Interviewer: How does a nanobody grip a site where oily helix side chains and a strand's hydrogen-bonding backbone lie among charged residues? That is the problem posed by the VapC45 PIN like domain-containing protein from Hyphomicrobiales.

The target sequence is: MDRVLSAEGRWIVISSDWRITRNKAEYNAFRSSHLVGFFLSKGLYQSPLTKQIERVLALWQAIETQAGLVQGGAMFELSMTSTRVKQL

The starting nanobody is: QVQLVESGGGLVQAGGSLRLSCAASGFDSDLLSMAWFRRAPGKEREFVAAILFFGSLEFYTDSVKGRFTISRDHAKNTVSLQMNSLRPEDTAVYYCAAHAFSRGWRALYARAYWGQGTRVTVSA

Predicted structure:
């Protein structure tokens, strides 16, 4: 995680672990962080890694745009079919 | 650490072909992909094509399928985009990108590195 905050570029956090959004302690810790999280919908996180990366790449401009517009702690959902990210 | 240098842009008539190249160096990730994005005048940058180094898989946006081919030259450490049957709507600045993916505990981390862009103009 410490390497994620490098000055040479921002690592984007992509997770299939929805406990982060639903467990009170984890949610509060994430909300207090500098991270912006993009959570894979069920259909997407059940897909092979290559499909997950394909969707991340297809949505990359939207991901990068949103990450630049929000403060740390913001959470979004990525879906299999949508052309937009959805804020949680 | 990663450096991306694009070439091959220019002016071409509709129906013509053009080949873009991107030389990349400085890899230190097992999960690397290279991609082309483009930005048309007045629009957001959009995904065009990608190739995954760890799976040798290719992906294309729908509007370029069958016309554009992304390929990788391992010997030259370059990725190319062969663009055939070009249309005026393909006019854009084309950017090479490299995406590094790192698997962590409960998360996948992604970072993009960008080239400076190469201009493609397709005249009617």
């Amino acid at each position: 995680m410490d390497r994620v905050l490098s000055a040479e570029g921002r690592w984007i956090v992509i997770s299939s672990d929805w406990r982060i959004t639903r467990n009170k302690a984890e949610y509060n810790a994430f909300r207090s962080s500098h991270l912006v999280g993009f959570f894979l919908s069920k259909g997407l996180y059940q897909s092979p890694l290559t499909k997950q990366i394909e969707r991340v790449l297809a949505l990359w401009q939207a991901i990068e745009t949103q990450a630049g517009l929000v403060q740390g702690g913001a959470m979004f959902e990525l879906s299999m079919t949508s052309t937009r990210v959805k804020q949680l | 650490q990663v450096q991306l240098v694009e070439s091959g842009g220019g002016l071409v008539q509709a129906g013509g072909s053009l080949r873009l190249s991107c030389a990349a160096s400085g890899f230190d990730s097992d999960l690397l992909s290279m991609a082309w994005f483009r930005r048309a005048p007045g629009k957001e940058r959009e995904f065009v094509a990608a190739i995954l180094f760890f799976g040798s898989l290719e992906f294309y946006t729908d509007s370029v399928k069958g016309r554009f081919t992304i390929s990788r030259d391992h010997a030259k450490n370059t990725v190319s985009l062969q663009m055939n049957s070009l249309r005026p709507e393909d006019t854009a600045v084309y950017y090479c990108a490299a995406h590094a993916f790192s698997r962590g505990w409960r998360a996948l981390y992604a970072r993009a590195y960008w080239g400076q862009g190469t201009r493609v103009t397709v005249s009617a």

Designer: All structures and binding outcomes here are computer predictions, not measurements. Numbering runs sequentially along each chain, without an antibody scheme. At the start, the binder's CDR3 loop makes backbone hydrogen bonds to target Ile12, Ile14 and Ser15, while its framework and CDR2 cover a helix bearing target Ile53, Leu57 and Trp60. Each step is compared with the parent sequence, the best design so far.

Interviewer: What happens with binder Phe59 to Tyr and Arg111 to Glu?

Designer: The pair is predicted to bind far worse. In the parent sequence, Phe59 in CDR2 rests against target Glu54, and Arg111 in CDR3 against target Trp11. The variant has no reliable pose, so the effects of the added hydroxyl and the reversed charge cannot be separated.

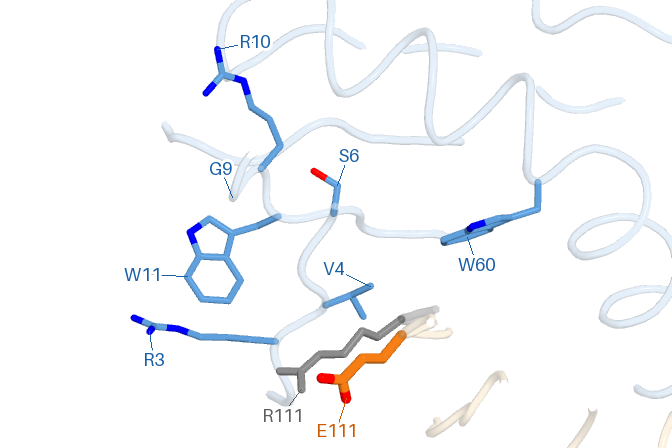
Binder Arg111 to Glu, with the old side chain gray, the new one orange, and target residues including Arg10 and Trp11 blue. The close-ups each come from a single predicted structure, whose polar contacts are dashed; a bond that most other predictions lack is treated as absent in the text.

Interviewer: And binder Leu52 to His with Arg111 to Tyr?

Designer: Predicted binding is much worse, with no dependable placement. Leu52 in CDR2 normally meets target Ile53. A polar histidine may suit that oily contact poorly, but the tyrosine could equally be responsible.

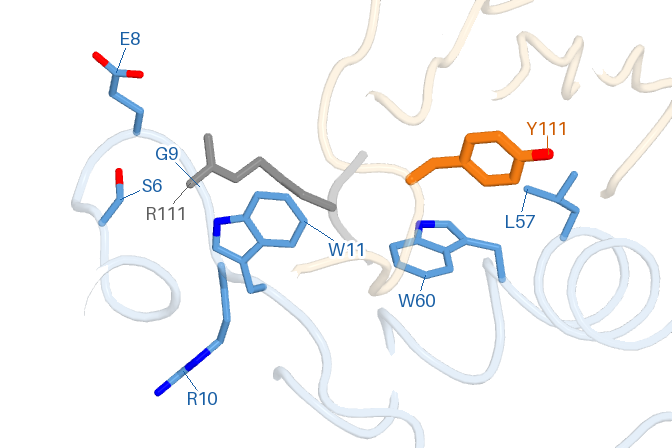
Binder Arg111 to Tyr, overlaid on the earlier pose near target Glu8, Arg10 and Trp11.

Interviewer: What about binder Ala110 to Gly?

Designer: It is predicted to bind worse, and its pose is uncertain. Ala110 in CDR3 pairs its backbone with target Ile12 and touches target Trp60. Glycine removes the methyl group and adds flexibility, either of which could loosen that arrangement.

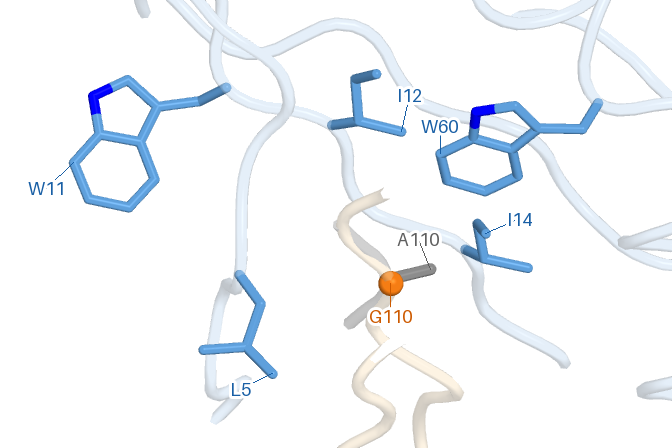
Binder Ala110 to Gly beside target Ile12, Ile14 and Trp60.

Interviewer: How does binder Ala112 to Lys fare?

Designer: Far worse, by prediction. This CDR3 alanine also lies against target Trp60. A long, charged side chain plausibly fits badly there, though no trustworthy pose is available to show it.

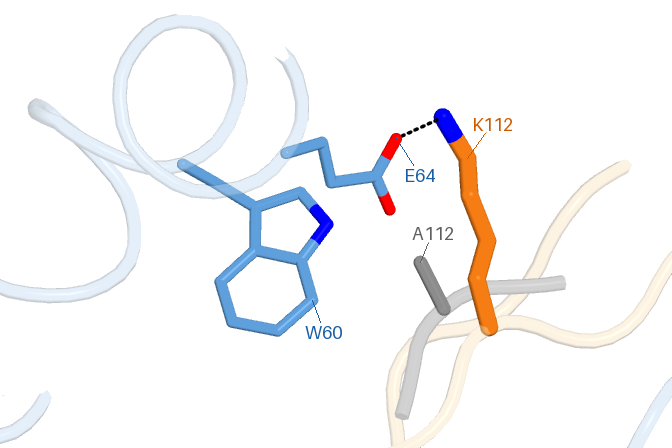
Binder Ala112 to Lys near target Trp60 and Glu64.

Interviewer: Suppose the substitution is binder Arg111 to Trp.

Designer: That is predicted to bind much worse. Arginine's contact with target Trp11 gives way to an unsettled pose. Having an aromatic neighbour apparently does not make this a place for a bulky ring, and the starting design remains the parent sequence.

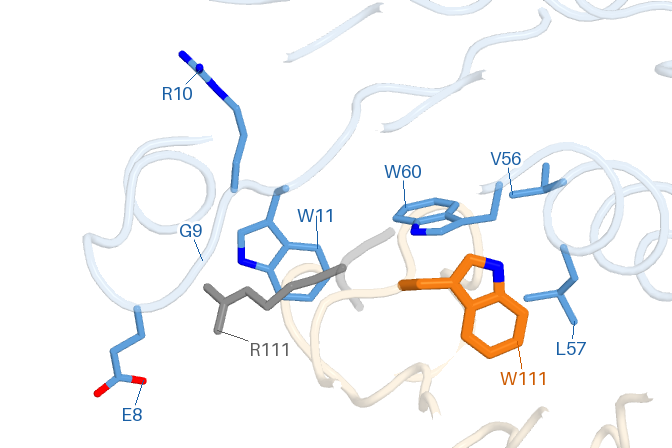
Binder Arg111 to Trp, superimposed on the earlier pose by target Arg10, Trp11 and Trp60.

Interviewer: What comes of binder Ser102 to Arg?

Designer: It is predicted to bind better, and Arg102 joins the parent sequence. Both residues at this CDR3 position contact target Trp11. Arginine can lay a long chain and a flat, positive group over an indole ring, which may explain the gain.

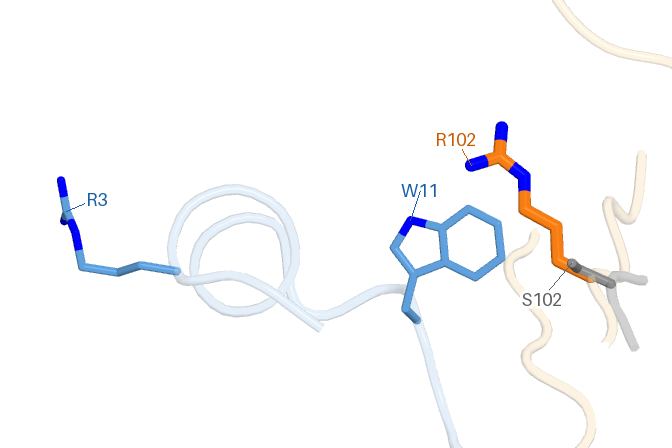
Binder Ser102 to Arg with target Arg3 and Trp11.

Interviewer: And binder Arg111 to Lys?

Designer: Predicted binding is about the same, so the parent sequence keeps arginine. Arg111 now touches target Glu8, Arg10 and Trp11. Lysine retains those, reaches target Gly9 and forms a salt bridge with Glu8. The extra contacts bring no clear benefit, but a flexible, positive side chain seems to fit where glutamate and rings may not.

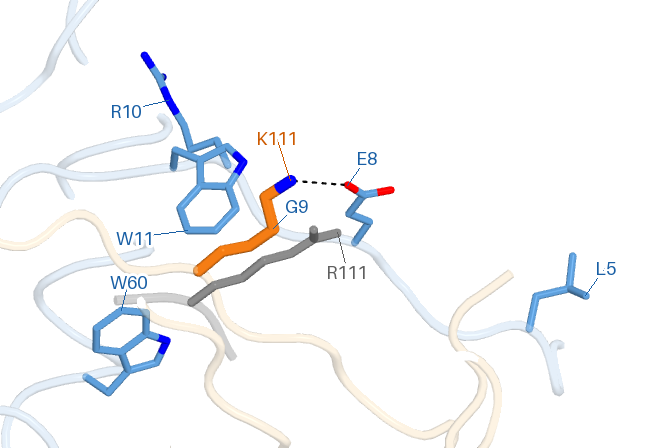
Binder Arg111 to Lys among target Glu8, Gly9, Arg10 and Trp11.

Interviewer: What does binder Arg102 to Ala do?

Designer: The variant is predicted to bind far worse. Alanine still touches target Trp11, as serine and arginine do, so contact alone does not explain the difference. Arginine's reach or charge probably matters.

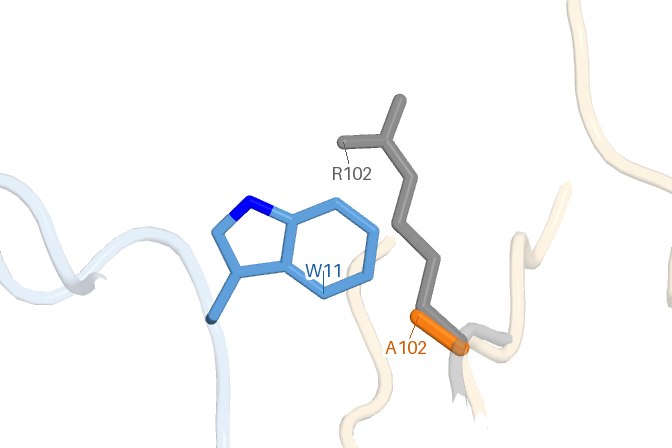
Binder Arg102 to Ala next to target Trp11.

Interviewer: How about binder Ala110 to Val together with Ala112 to Leu?

Designer: Modelled binding is much worse, and no clear pose emerges. Both alanines sit against target Trp60. Branched side chains may crowd that ring despite being hydrophobic, although this step cannot assign the loss to either one.

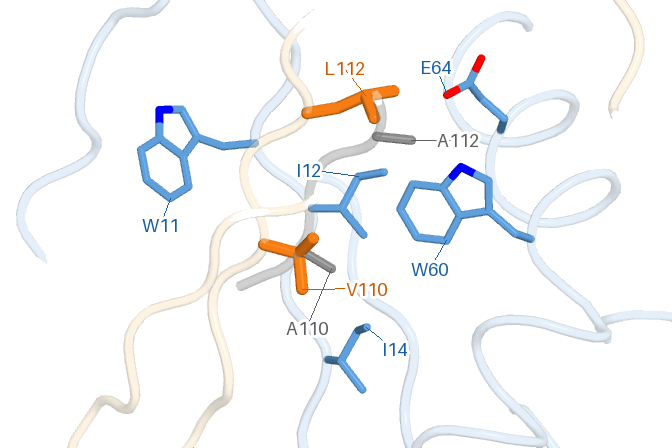
Binder Ala110 to Val and Ala112 to Leu around target Ile12, Trp60 and Glu64.

Interviewer: What about Leu57 to Arg in the binder's CDR2?

Designer: Predicted binding is essentially unchanged, and the substitution is not kept. Leucine rests on target Thr50, whereas arginine only grazes Thr50 and Glu54, forming no salt bridge. Binder Phe59 picks up a contact with the target's own Leu57. The leucine's packing appears dispensable.

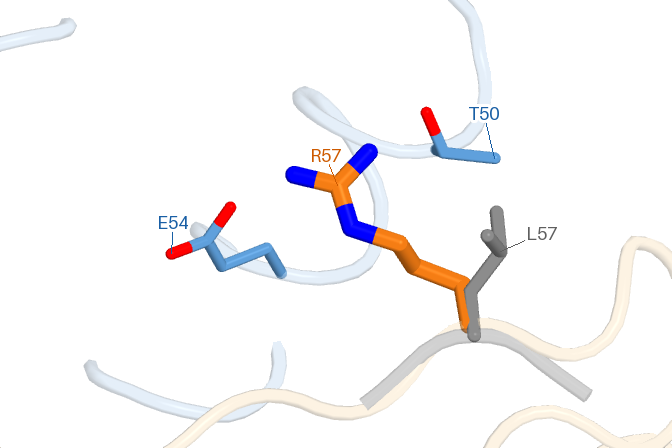
Binder Leu57 to Arg near target Thr50 and Glu54.

Interviewer: Take binder Leu52 to Ile with Arg106 to Ile.

Designer: Together they are predicted to bind far worse. Arg106 in CDR3 forms salt bridges with target Asp17 and Glu26 and a backbone hydrogen bond to Ser15, despite lying near the target's positive Arg19. Ile106 merely brushes target Ser15, Asp17 and Ile20. Meanwhile, Ile52 keeps target Ile53 but loses Thr50. The missing salt bridges are the likelier cause, though they are not isolated.

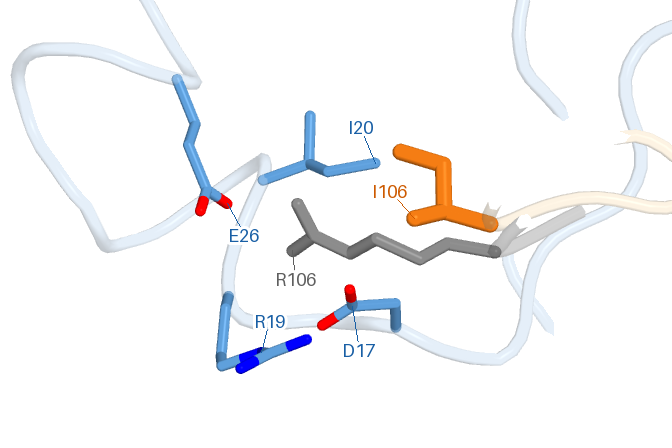
Binder Arg106 to Ile among target Asp17, Arg19, Ile20 and Glu26.

Interviewer: And binder Ala110 to Tyr?

Designer: It is expected to bind much worse. The backbone bond to target Ile12 survives, but the side chain meets target Ile14 instead of Trp60. Binder Phe101 loses target Ile53, while binder Phe59 and Tyr109 gain target Leu57 and Leu35, respectively. The ring seems to force a rearrangement. Since glycine also fares worse, alanine looks closely matched to this space.

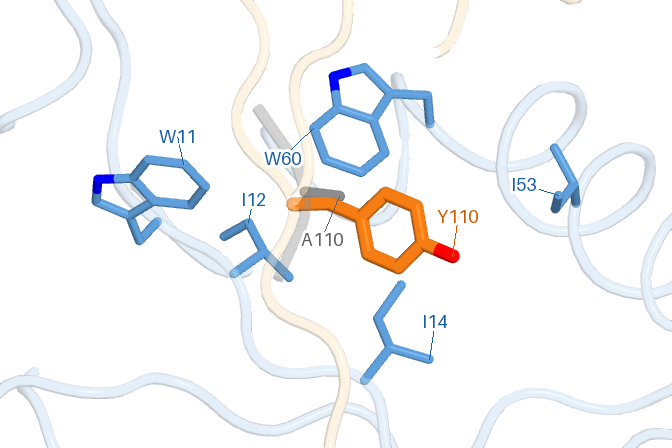
Binder Ala110 to Tyr with target Ile12, Ile14, Ile53 and Trp60.

Interviewer: What follows from binder Leu52 to Lys and His99 to Tyr?

Designer: Far worse predicted binding, without a credible pose. Leu52 ordinarily contacts target Thr50 and Ile53, and His99 in CDR3 contacts target Leu57 and Trp60. Burying a charge or enlarging the ring could each disturb this largely hydrophobic patch.

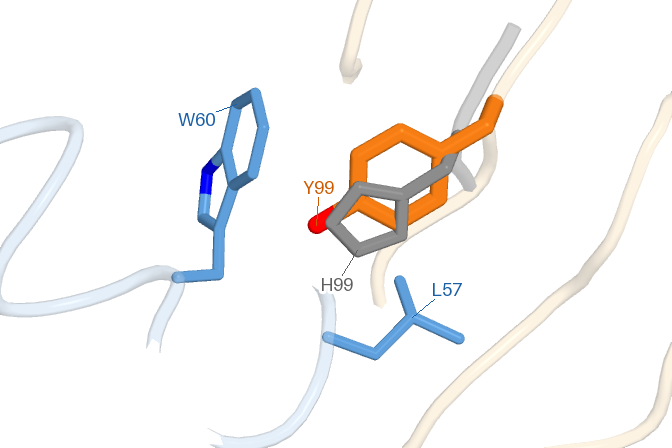
Binder His99 to Tyr, laid onto the earlier pose beside target Leu57 and Trp60.

Interviewer: What about binder Ala107 to Arg with Arg111 to Lys?

Designer: This pair is predicted to bind better, and both enter the parent sequence. Ala107 in CDR3 hardly reaches the target strand, while arginine lies against target Val13 and forms a salt bridge with target Asp2. Lys111 keeps target Arg10 and Trp11 but loses Glu8. Because lysine alone makes little difference, the gain probably comes from Arg107, alone or in combination with it.

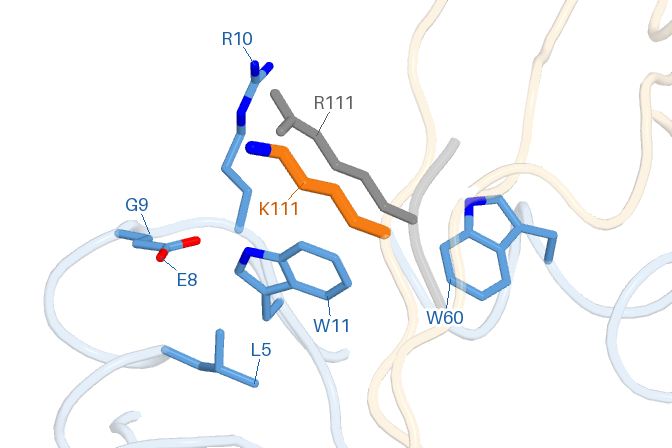
Binder Arg111 to Lys beside target Glu8, Arg10 and Trp11.

Interviewer: How does binder Phe59 to His turn out?

Designer: The prediction is much worse binding. Histidine keeps target Glu54 and adds Thr50, and binder Arg107 gains target Phe30. However, binder Arg45, Ala110 and Lys111 lose their packing against target Gln61, Trp60 and Arg10, respectively. The smaller, more polar ring may shift how the whole nanobody sits.

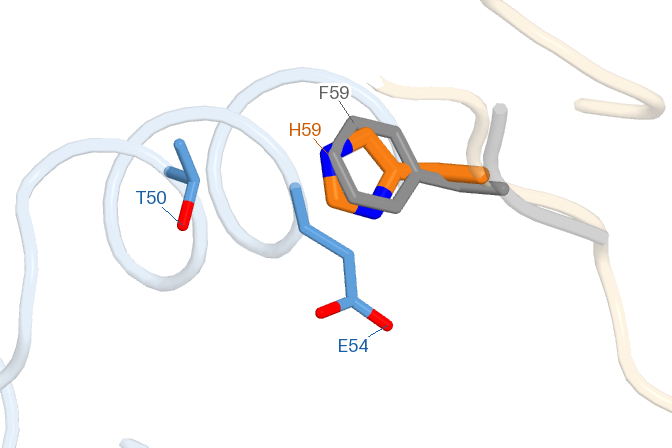
Binder Phe59 to His by target Thr50 and Glu54.

Interviewer: And binder Leu108 to Tyr?

Designer: It is predicted to bind better and is carried forward. Either residue at this CDR3 position pairs its backbone with target Ile14, so the local contact offers no explanation. Elsewhere, binder Ala100 gains target Trp11 and binder Phe101 gains target Val56, suggesting that tyrosine helps the loop settle.

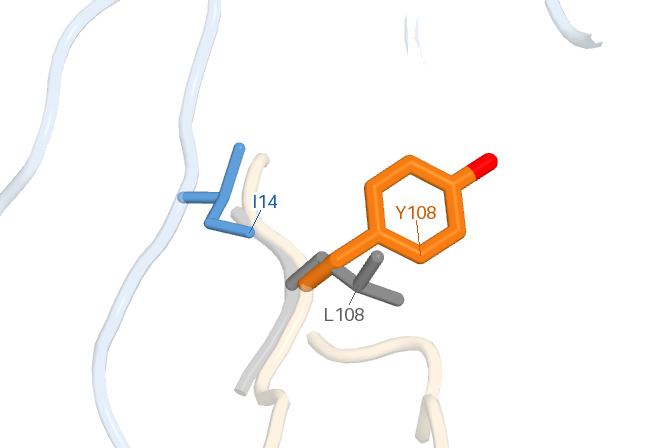
Binder Leu108 to Tyr alongside target Ile14.

Interviewer: What happens with binder Ser33 to Asp and Phe101 to Val?

Designer: They are predicted to bind far worse, leaving the pose unresolved. Ser33 in CDR1 skims target Leu57, while Phe101 in CDR3 covers target Ile53 and Val56. An acid beside this oily surface, reduced coverage of it, or both could be costly.

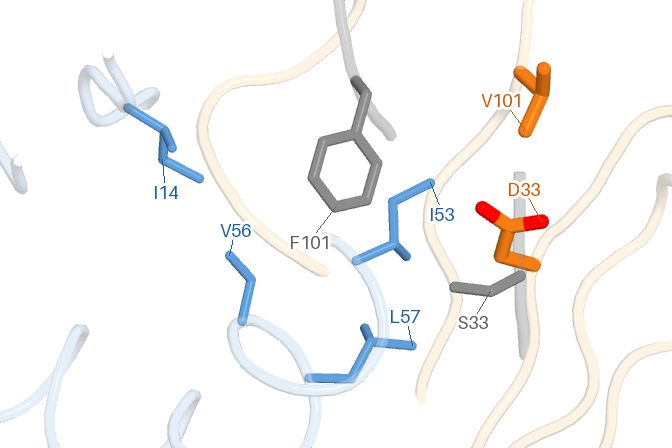
Binder Phe101 to Val and Ser33 to Asp, overlaid on the earlier pose near target Ile53, Val56 and Leu57.

Interviewer: And binder Arg107 to Met with Tyr109 to Ile?

Designer: Computed binding is much worse. Met107 still meets target Val13, and Ile109, also in CDR3, keeps tyrosine's partners, target Trp11 and Val13. The contacts therefore do not explain the loss, though removing a positive charge or an aromatic face might.

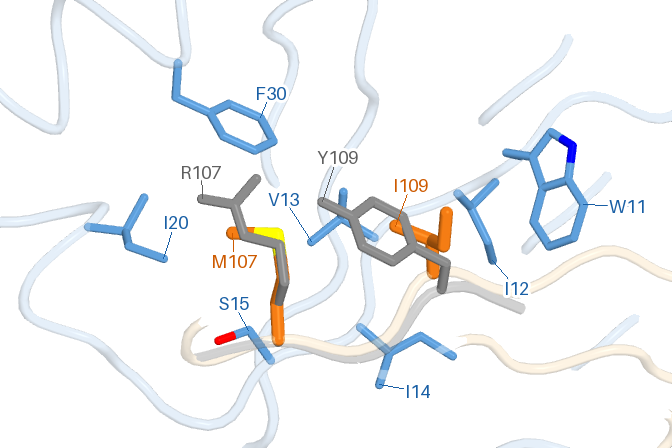
Binder Arg107 to Met and Tyr109 to Ile near target Trp11, Val13 and Phe30.

Interviewer: Which design comes out best overall?

Designer: The one carrying Ser102 to Arg, Ala107 to Arg, Leu108 to Tyr and Arg111 to Lys, all in CDR3. It is predicted to bind far better than the start, with a confidently modelled interface.

Its sequence is: QVQLVESGGGLVQAGGSLRLSCAASGFDSDLLSMAWFRRAPGKEREFVAAILFFGSLEFYTDSVKGRFTISRDHAKNTVSLQMNSLRPEDTAVYYCAAHAFRRGWRRYYAKAYWGQGTRVTVSA

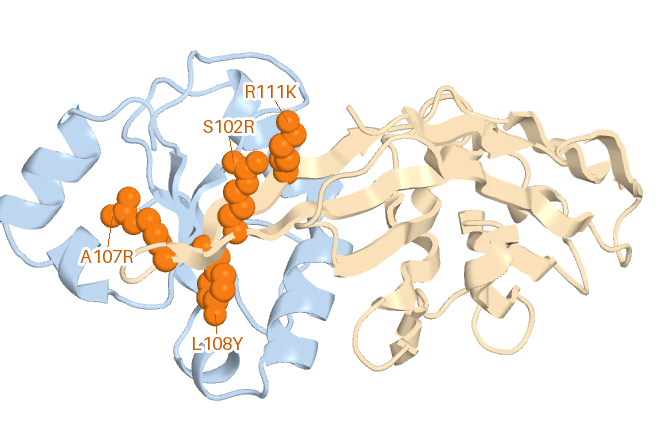
The whole final complex, with the target pale blue, the binder pale orange and the side chains that differ from the start as orange spheres.

Interviewer: So what does this target want from a binder?

Designer: The predictions favor a CDR3 that pairs its backbone with target Ile14 and Ile12 through binder positions 108 and 110, with tyrosine preferred to leucine at 108. Against target Trp60, they favor alanine at binder 110 and 112. Around target Trp11, they favor long, positive side chains: arginine at binder 102, and lysine or arginine at 111. Arginine also appears suited to binder 106, facing target Asp17 and Glu26, and to 107, over target Val13, although its salt bridge to Asp2 is absent from the final model.

On the helix, the favored design keeps binder Leu52, Phe59, His99 and Phe101, while binder position 57 tolerates arginine. Framework residues Phe37, Arg45, Phe47 and Trp114 also contact this helix, though no step tests them.

The predictions argue against glycine or bulk at binder 110, lysine at 112, a large ring at 111, alanine at 102 and histidine at 59. Less certainly, since the evidence comes from paired substitutions, they discourage removing the salt bridges of binder Arg106 or placing charges against target Ile53 and Leu57.